Q: What is the target, and what is the starting design?

A: The target is the spliceosomal protein DIB1 from Dikarya, possibly just one domain of it, and the binder is a nanobody. All structures and outcomes here are computed, not measured.

Q: These are the starting sequences, numbered sequentially rather than by an antibody scheme.

Target: MSYFLPHLPSGWHVDEAIKSEEDRVVVLRFGHDWDSQCMMMDETLYSVAEKVQNFAVIYLVDITEVPDFNKMYELYDPCTVMFFYRNKHIMIDLGTGNNNKI

Nanobody: QVQLVQSGGGLVQAGGSLRLSCAASVRLSDIQIMGWYRQAPGKQRELVADIGSSGSTYYADSGKGRFTISRDNAKNTVYLQMNRLKPEDTAVYYCHAPLFRGDSPEAWGQGTQVTVSS

A model of the two together, with the target as the first chain:
């Protein structure tokens, strides 16, 4: 379901994507395209991608192909969305106590 | 819409060298990642090398140590120098610039055939 959202194929590409955006939020979905939670998330991300393109860019990252961030960001869930702005991780408070990610 | 125009390629014997060129219709400083994919007969398109706007480079294992990606901002051109070519490097090579989704899809060059004979 993520055919239209771009994939970042390595840790180098993830770093470049985060570093290169001066004015937009970088949204990274970590997981697998085949995971049911990721598929639901990707449908939502796809539905908003064009609407937010002036403010955000959305990328998909496979946590097996790109394991570089798994320990650092505690990517233990099958689907995780993180937000970065000007090379800084943005914490999101959803009332769950897990403010580093969604 | 970014346009990527490729040149170079052709037929070469194993052990030889080729340089591929890709000229962009916009300043390279406005393209954050640009590089090369290839597609061999019967295989999926695979990444070969990418270069960032800072000059940082990434190489896939298939060409690491033999291929060099570089950029010339004055000419708006990215180059792939391929040395010690092998028959398994035979493929159509595509210049690629990832573009943000929406009205401006990612840009691909037209493709150029590289054929390495044994």
């Amino acid at each position: 379901m993520s055919y239209f959202l771009p994939h970042l194929p390595s840790g180098w590409h993830v770093d470049e994507a985060i570093k290169s955006e001066e004015d937009r939020v970088v949204v990274l979905r970590f997981g697998h395209d085949w995971d049911s939670q990721c598929m639901m998330m990707d449908e939502t991300l796809y539905s908003v991608a064009e609407k937010v393109q002036n403010f955000a860019v959305i990328y998909l990252v496979d946590i097996t192909e790109v394991p570089d961030f798994n320990k650092m960001y505690e990517l233990y869930d099958p689907c995780t969305v993180m937000f970065f702005y000007r090379n800084k991780h943005i914490m999101i408070d959803l009332g769950t106590g897990n403010n580093n990610k969604i | 819409q970014v346009q990527l125009v490729q040149s170079g390629g052709g037929l070469v014997q194993a052990g030889g060298s080729l340089r591929l060129s890709c000229a962009a219709s916009v300043r390279l400083s406005d393209i954050q990642i640009m590089g090369w994919y290839r597609q061999a007969p019967g295989k999926q398109r695979e990444l070969v090398a990418d270069i960032g706007s800072s000059g940082s480079t990434y190489y896939a294992d298939s060409g690491k140590g033999r291929f060099t990606i570089s950029r010339d901002n004055a000419k708006n051109t990215v180059y792939l120098q391929m040395n010690r070519l092998k028959p398994e490097d035979t493929a159509v090579y595509y210049c690629h610039a990832p573009l943000f989704r929406g009205d401006s899809p990612e840009a691909w060059g037209q493709g150029t055939q590289v054929t390495v004979s044994s």

How do the two sit together?

A: The nanobody mainly grips one target helix. In its CDR1 loop, Gln32 hydrogen-bonds to the target's Ser20, and Ile33 lies against Trp12 and Glu16. In CDR2, Asp50 hydrogen-bonds to His13 and Ser56 to Trp12, while Tyr58 covers Ser10, Trp12 and His13. In CDR3, Phe100 rests on Val57 in a target strand.

Q: What happens when the nanobody takes Gln32Thr, Asp50Asn and Arg101Phe?

A: The predicted effect is strongly negative. The mutant has no reliable placement on the target. Shortening Gln32 could cost the bond to Ser20, and Asn50 lacks the charge that faced His13. Arg101, in CDR3, only grazed Gln53. No edit can be singled out.

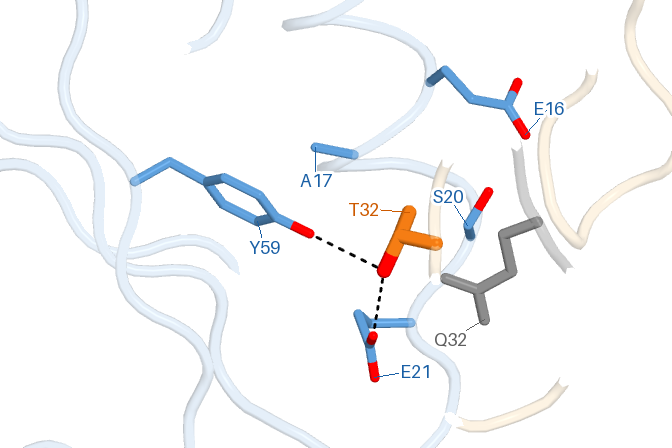
Gln32Thr near the target's Glu16, Ser20 and Tyr59, with the old side chain gray, the new one orange and target residues blue. Each close-up shows one of several predicted models, with close polar atoms joined by dashes; only those that persist from model to model count as bonds in the text.

Q: And Ile33Met, Asp50Gln and Ile51Arg?

A: This mutant comes out far behind in the prediction. Its position is uncertain, so new contacts cannot be read. The edits replace Ile33's branched shape, remove Asp50's charge and put a long cation at CDR2 position 51, all near the target's Trp12. Any of these might disturb the fit.

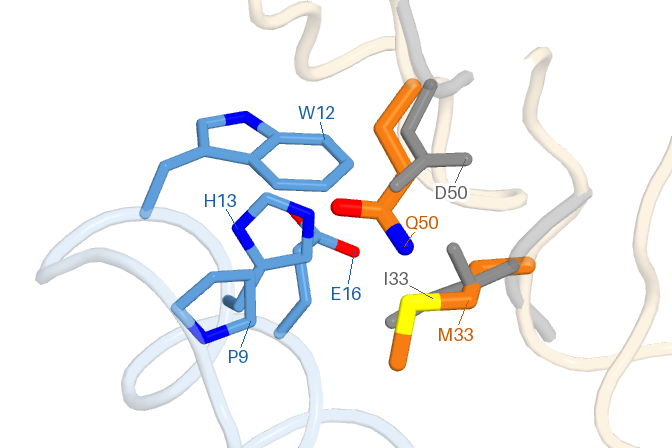
Ile33Met and Asp50Gln, overlaid on the earlier pose beside the target's Trp12, His13 and Glu16.

Q: What does Asp103Gln do in CDR3?

A: It is predicted to be neutral and is not kept. The aspartate brushes the target's Glu50, and the glutamine brushes Gln53 instead. Neither makes a firm contact, and removing the negative charge seems insufficient by itself.

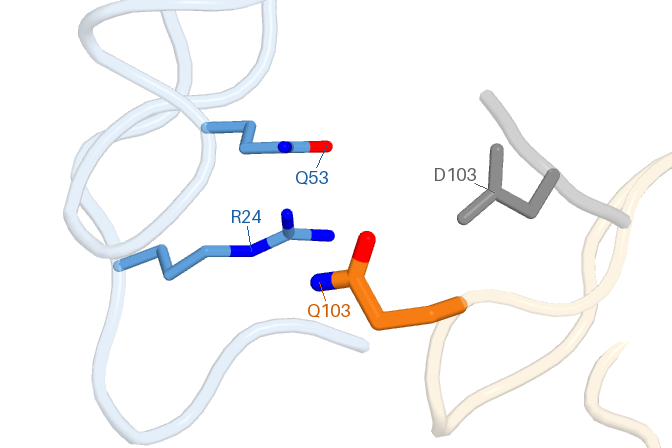
Asp103Gln near the target's Arg24 and Gln53, with the old binder overlaid on the new pose.

Q: How about Pro98Leu, also in CDR3?

A: The predicted effect is strongly positive, making this the best design so far. Proline had no lasting contact, whereas leucine reaches the target's Pro6 and Tyr59, whose rings suit a nonpolar partner. The pose shifts too: the nanobody's Gln32 gains a hydrogen bond to Tyr59, and Phe100 settles against Ser20 with its backbone bonded to Arg24. The benefit probably reflects both the new packing and this reseating.

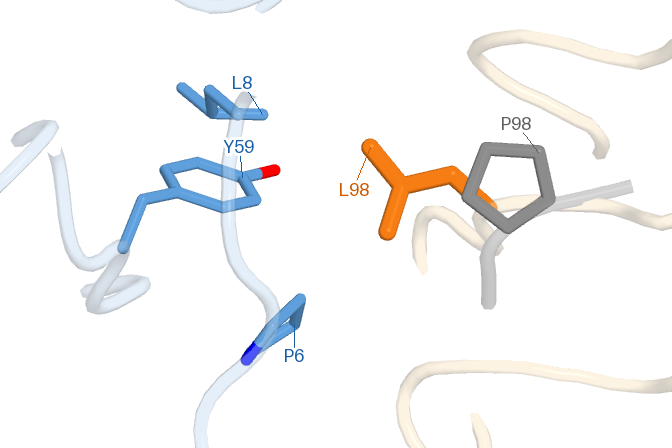
Pro98Leu beside the target's Pro6, Leu8 and Tyr59.

Q: With Leu98 in place, what about Asp50Met?

A: It is predicted to be highly deleterious. Aspartate lay against the target's Trp12 and hydrogen-bonded to His13, but with methionine no dependable pose emerges. Since this is the only edit, it suggests that nonpolar bulk cannot replace the short, charged hydrogen-bond acceptor here.

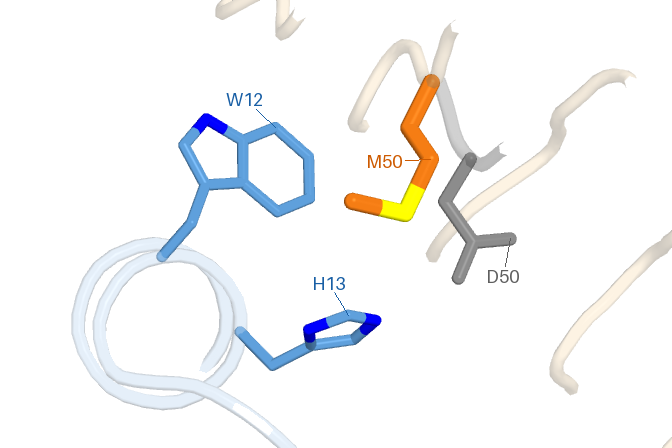
Asp50Met beside the target's Trp12 and His13.

Q: How do Gln32Phe, Asp103Ser and Ser104Leu fare?

A: They come out ahead in the prediction, and all are carried forward. Position 32 trades hydrogen bonds to the target's Ser20 and Tyr59 for a ring spread over Glu16, Ala17, Ser20 and Tyr59. The small Ser103 sits against Glu50 without repelling it, while Leu104 finds no regular partner. The nanobody's Arg101 and Gly102 gain hydrogen bonds to Gln53, though Ile33 leaves Glu16 and Pro105 leaves Tyr3. The credit cannot be divided among the edits.

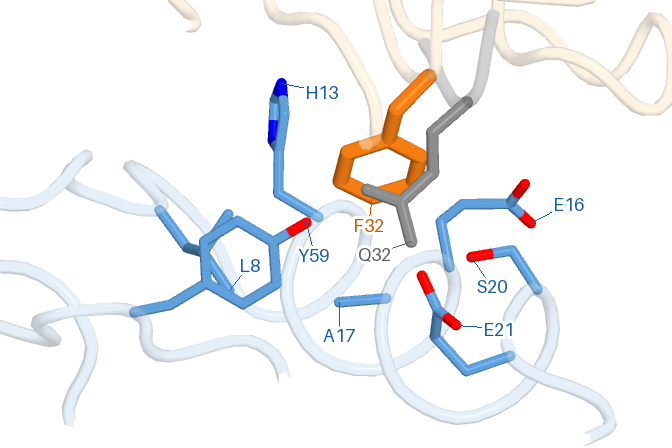
Gln32Phe among the target's Glu16, Ala17, Ser20 and Tyr59.

Q: What about Ser56Glu, Phe100Tyr and Arg101Pro?

A: The mutant is far inferior by the score, and its placement is unresolved. Ser56 was bonded to the target's Trp12, Phe100 lay on Ser20, and Arg101 was bonded to Asn54 and the Gln53 backbone. Proline cannot supply arginine's side-chain bonds, but the larger, more polar residues at 56 and 100 may also contribute.

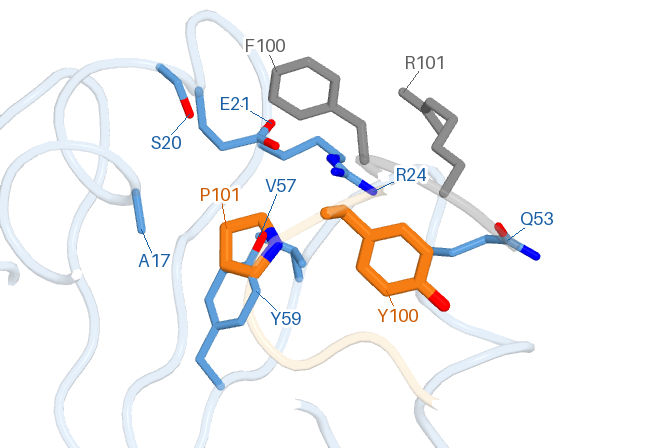
Arg101Pro and Phe100Tyr, overlaid on the earlier pose near the target's Ser20, Arg24 and Gln53.

Q: And Tyr58Trp with Leu98Tyr?

A: The prediction puts this pair far behind. Tyr98 extends beyond the target's Pro6 to His7 and Leu8, even bonding to the His7 backbone. However, Trp58 loses Ser10, the nanobody's Ile33 leaves His13, and bonds from Arg101 to Asn54 and Gly102 to Gln53 disappear. The larger rings may gain local contact by displacing the rest of the interface.

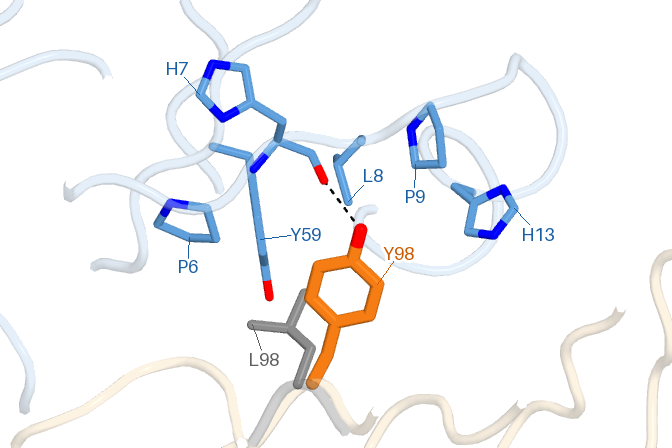
Leu98Tyr beside the target's Pro6, His7 and Leu8.

Q: What do Leu98Ile and Pro105Leu give?

A: Their predicted effect is positive, and this becomes the best design so far. Ile98 keeps the contact with the target's Pro6, and Leu105 presses against that ring where proline only skimmed it. The nanobody's Ser103 also gains a hydrogen bond to Glu50. Fuller nonpolar cover of Pro6, or a backbone freed of proline, may help CDR3 settle.

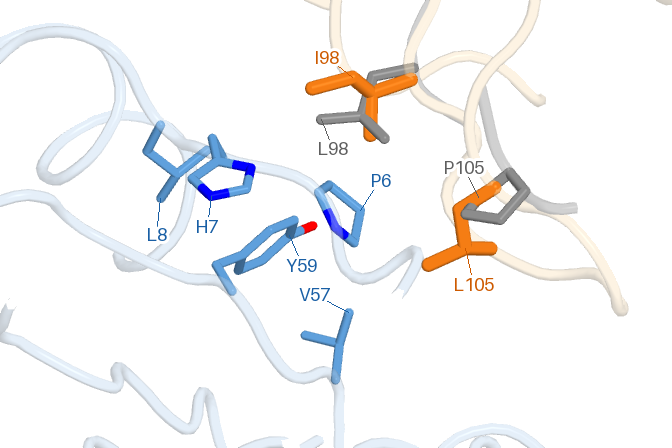
Leu98Ile and Pro105Leu around the target's Pro6, Leu8 and Tyr59.

Q: What if Phe32Gln, Ser103Asp and Leu105Pro restore those starting residues?

A: That is predicted to be strongly deleterious. Gln32 regains its bonds to the target's Ser20 and Tyr59 but gives up the broad ring contact, and Asp103 loses the bond to Glu50. Pro105 still meets Pro6, and Ile33 and Asp50 recover some helix contact, yet Arg101 lets go of Arg24, Gln53 and Asn54. The replaced residues seem to support CDR3's placement as a group.

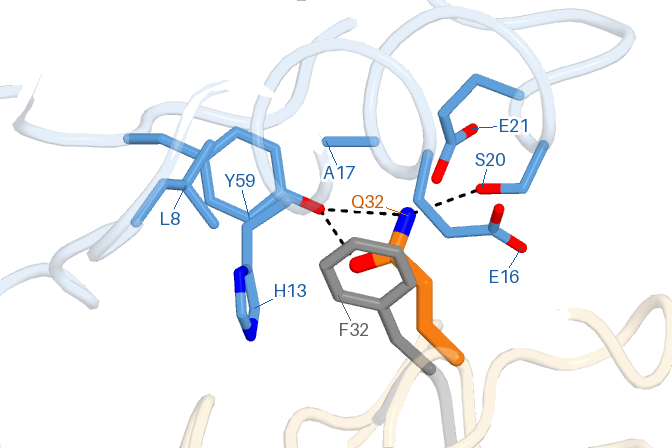
Phe32Gln among the target's Glu16, Ala17, Ser20 and Tyr59.

Q: How does Phe100Met with Gly102Pro compare?

A: It is much inferior by the score. Met100 retains the backbone bond to the target's Arg24 but loses Ser20. Pro102 loses glycine's backbone bond to Gln53, plausibly because proline restricts the loop and has no amide hydrogen. Between them, Arg101 also slips from Arg24 and Gln53, and Ser103's bond to Glu50 breaks.

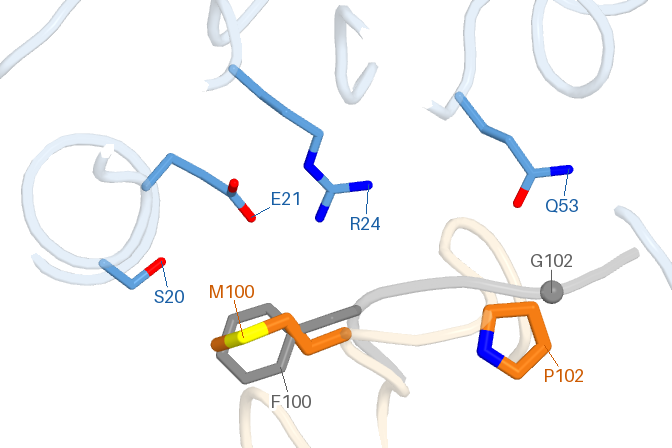
Phe100Met and Gly102Pro near the target's Ser20, Arg24 and Gln53.

Q: What about Phe32Tyr alone?

A: The predicted effect is sharply negative. Tyrosine bonds to the backbone of the target's His13 and Ala17 and reaches Leu8, but leaves Ser20. In CDR3, Arg101 loses its bonds to Gln53 and Asn54, and Ser103 its bond to Glu50. Accommodating the hydroxyl apparently repositions the binder, so added hydrogen bonds need not mean a better design.

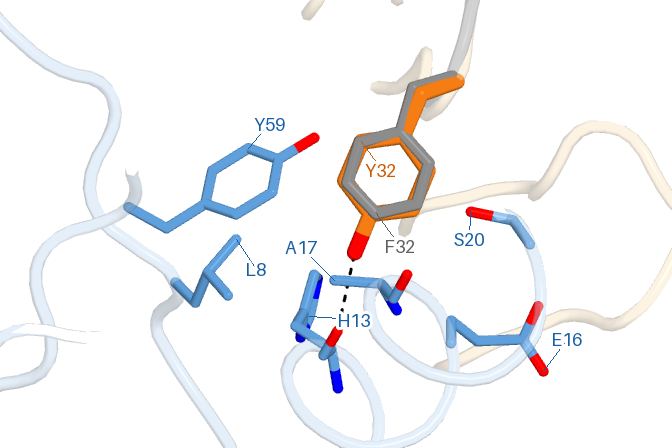
Phe32Tyr among the target's Leu8, His13, Ala17 and Tyr59.

Q: And Tyr58Phe, in CDR2?

A: The prediction is essentially level, so Tyr58 stays. Phenylalanine covers the target's Ser10, Trp12 and His13 just as tyrosine does. Here the ring seems to do the work, and the hydroxyl matters little.

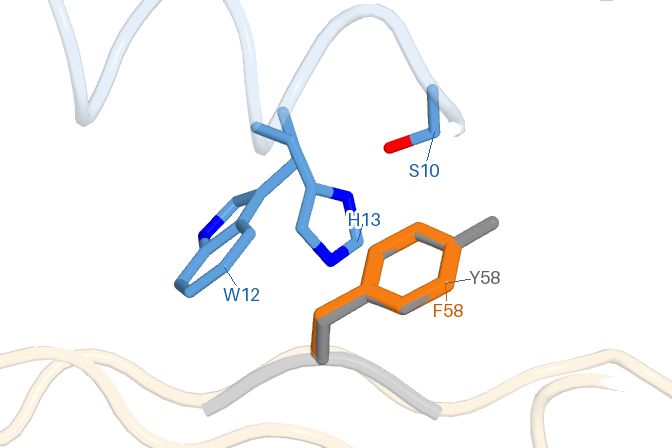
Tyr58Phe against the target's Ser10, Trp12 and His13.

Q: What comes of Ser54Asn, Gly102Leu and Ser103Tyr?

A: The mutant falls far behind in the prediction, with no trustworthy pose. Ser54 in CDR2 hardly met the target's Glu16, whereas Gly102 and Ser103 were bonded to Gln53 and Glu50. Crowding where those small residues sat is a plausible cause, though not an isolated one.

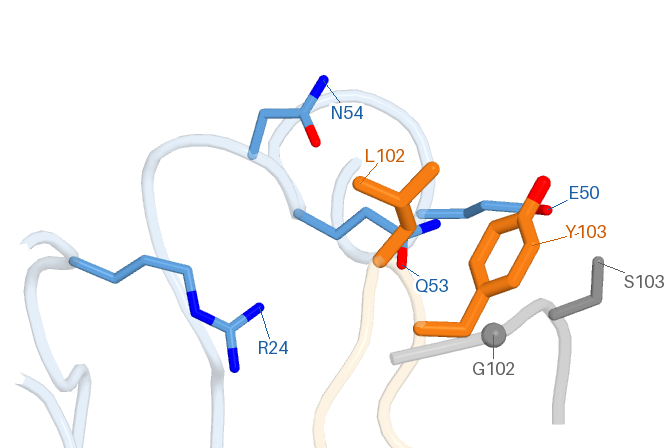
Ser103Tyr and Gly102Leu, overlaid on the earlier pose near the target's Glu50, Gln53 and Asn54.

Q: How about Phe32Arg, Ile51Phe and Arg101Asn?

A: Together they are predicted to be very deleterious. No clear binding position emerges. A charge replaces the ring lying over the target's Ala17 and Tyr59, and Asn101 may be too short to span Arg24, Gln53 and Asn54. Ile51 had little target contact, so its replacement might act within the nanobody.

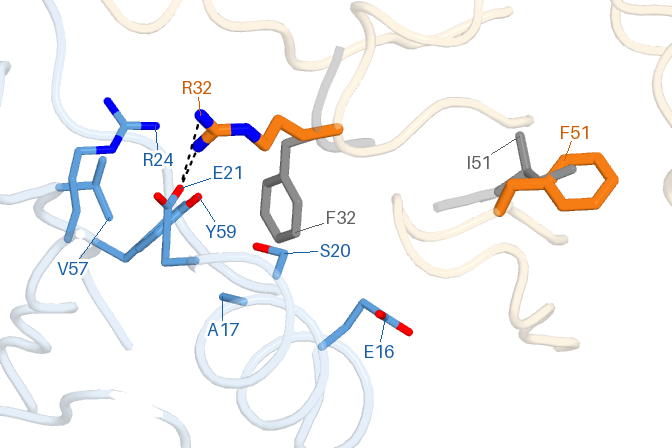
Phe32Arg and Ile51Phe, with the target's Glu16, Ala17, Ser20 and Tyr59.

Q: And Gly102Ala with Glu106Gln in CDR3?

A: The predicted effect is negative. Ala102 loses the backbone bond to the target's Gln53, Gln106 leaves Pro6 and only brushes Tyr3, and the nanobody's Arg101 comes off Arg24. Even a methyl group may hinder the shape glycine allows, although the edit at 106 could be responsible instead.

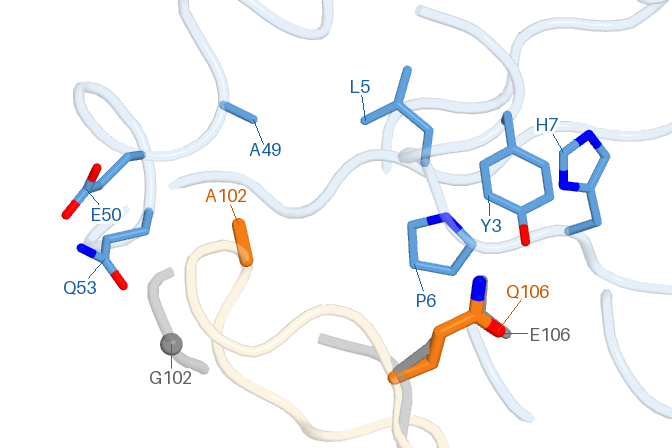
Glu106Gln and Gly102Ala near the target's Tyr3, Pro6 and Gln53.

Q: What do Phe32Met, Arg101Ile and Leu105Gln do?

A: They are far inferior by the score, and the model cannot place the mutant reliably. The edits remove the flat ring on the target helix, the side chain bonded to Gln53 and Asn54, and a nonpolar partner of Pro6. Any of those losses could matter.

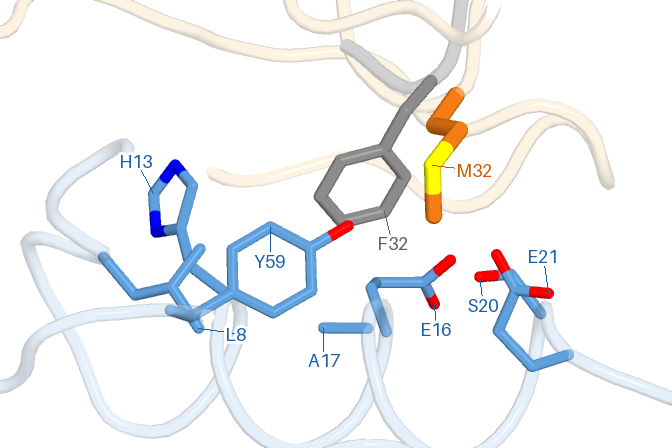
Phe32Met among the target's Glu16, Ala17, Ser20 and Tyr59.

Q: What about Asp50Arg with Ser56Thr?

A: This pair comes out far behind in the prediction, leaving the pose undetermined. Arginine reverses the charge facing the target's His13 and needs much more room, while threonine adds a methyl beside Trp12. The methionine result makes position 50 a suspect, but threonine is not tested separately.

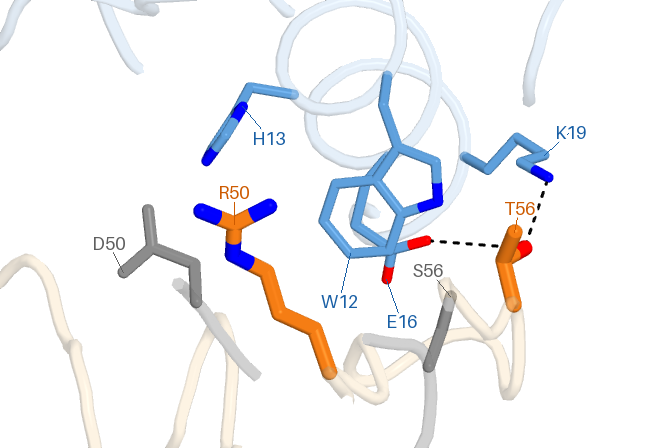
Ser56Thr and Asp50Arg near the target's Trp12, His13 and Glu16.

Q: And Ile98Phe with Phe100Leu?

A: The predicted effect is heavily negative. Phe98 adds the target's Leu8 to its Pro6 contact and Asp50 regains Trp12, but Leu100 loses Ser20, keeping just the backbone bond to Arg24. The nanobody's Arg101 withdraws from Arg24 and Gln53. Exchanging the ring and the branched chain appears to unseat CDR3, despite similar overall hydrophobicity.

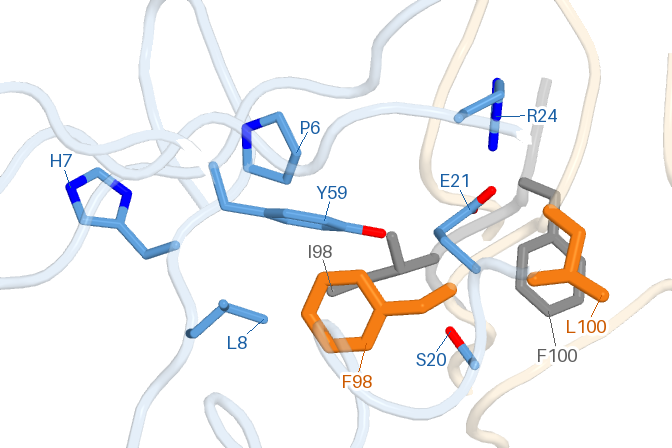
Ile98Phe and Phe100Leu near the target's Pro6, Leu8, Ser20 and Arg24.

Q: Which design is best overall?

A: It carries Gln32Phe, Pro98Ile, Asp103Ser, Ser104Leu and Pro105Leu relative to the start. It comes out far ahead of the starting design in the prediction, with a confidently modelled interface.

Final nanobody: QVQLVQSGGGLVQAGGSLRLSCAASVRLSDIFIMGWYRQAPGKQRELVADIGSSGSTYYADSGKGRFTISRDNAKNTVYLQMNRLKPEDTAVYYCHAILFRGSLLEAWGQGTQVTVSS

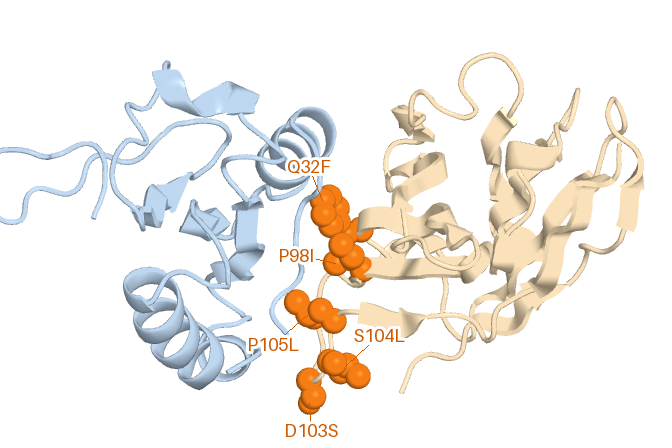
The whole final complex, with the target pale blue, the binder pale orange and side chains that differ from the start as orange spheres.

Q: What does this target want from a binder?

A: Around the target's Trp12 and His13, the predictions favor keeping the nanobody's Ile33, Asp50 and Ser56, with tyrosine or phenylalanine at 58. Further along that helix they favor phenylalanine at 32, spanning across to Tyr59, and at 100, against Ser20. The target's Pro6 suits branched nonpolar side chains at 98 and 105, with Glu106 alongside.

The predictions also favor Arg101, Gly102 and Ser103, a long hydrogen-bond donor followed by small residues, for reaching the target's Asn54, Gln53 and Glu50. Arg101 belongs to this arrangement despite sitting near the like-charged Arg24.

The clearest things to avoid, as predicted from single edits, are methionine at 50 and tyrosine at 32. Combined edits also caution against other replacements at 50, rings at 98, changes at 100 or 101, and anything larger than glycine at 102. Across the modelled mutants, a new local contact seldom pays when CDR3 loses its hold around Gln53.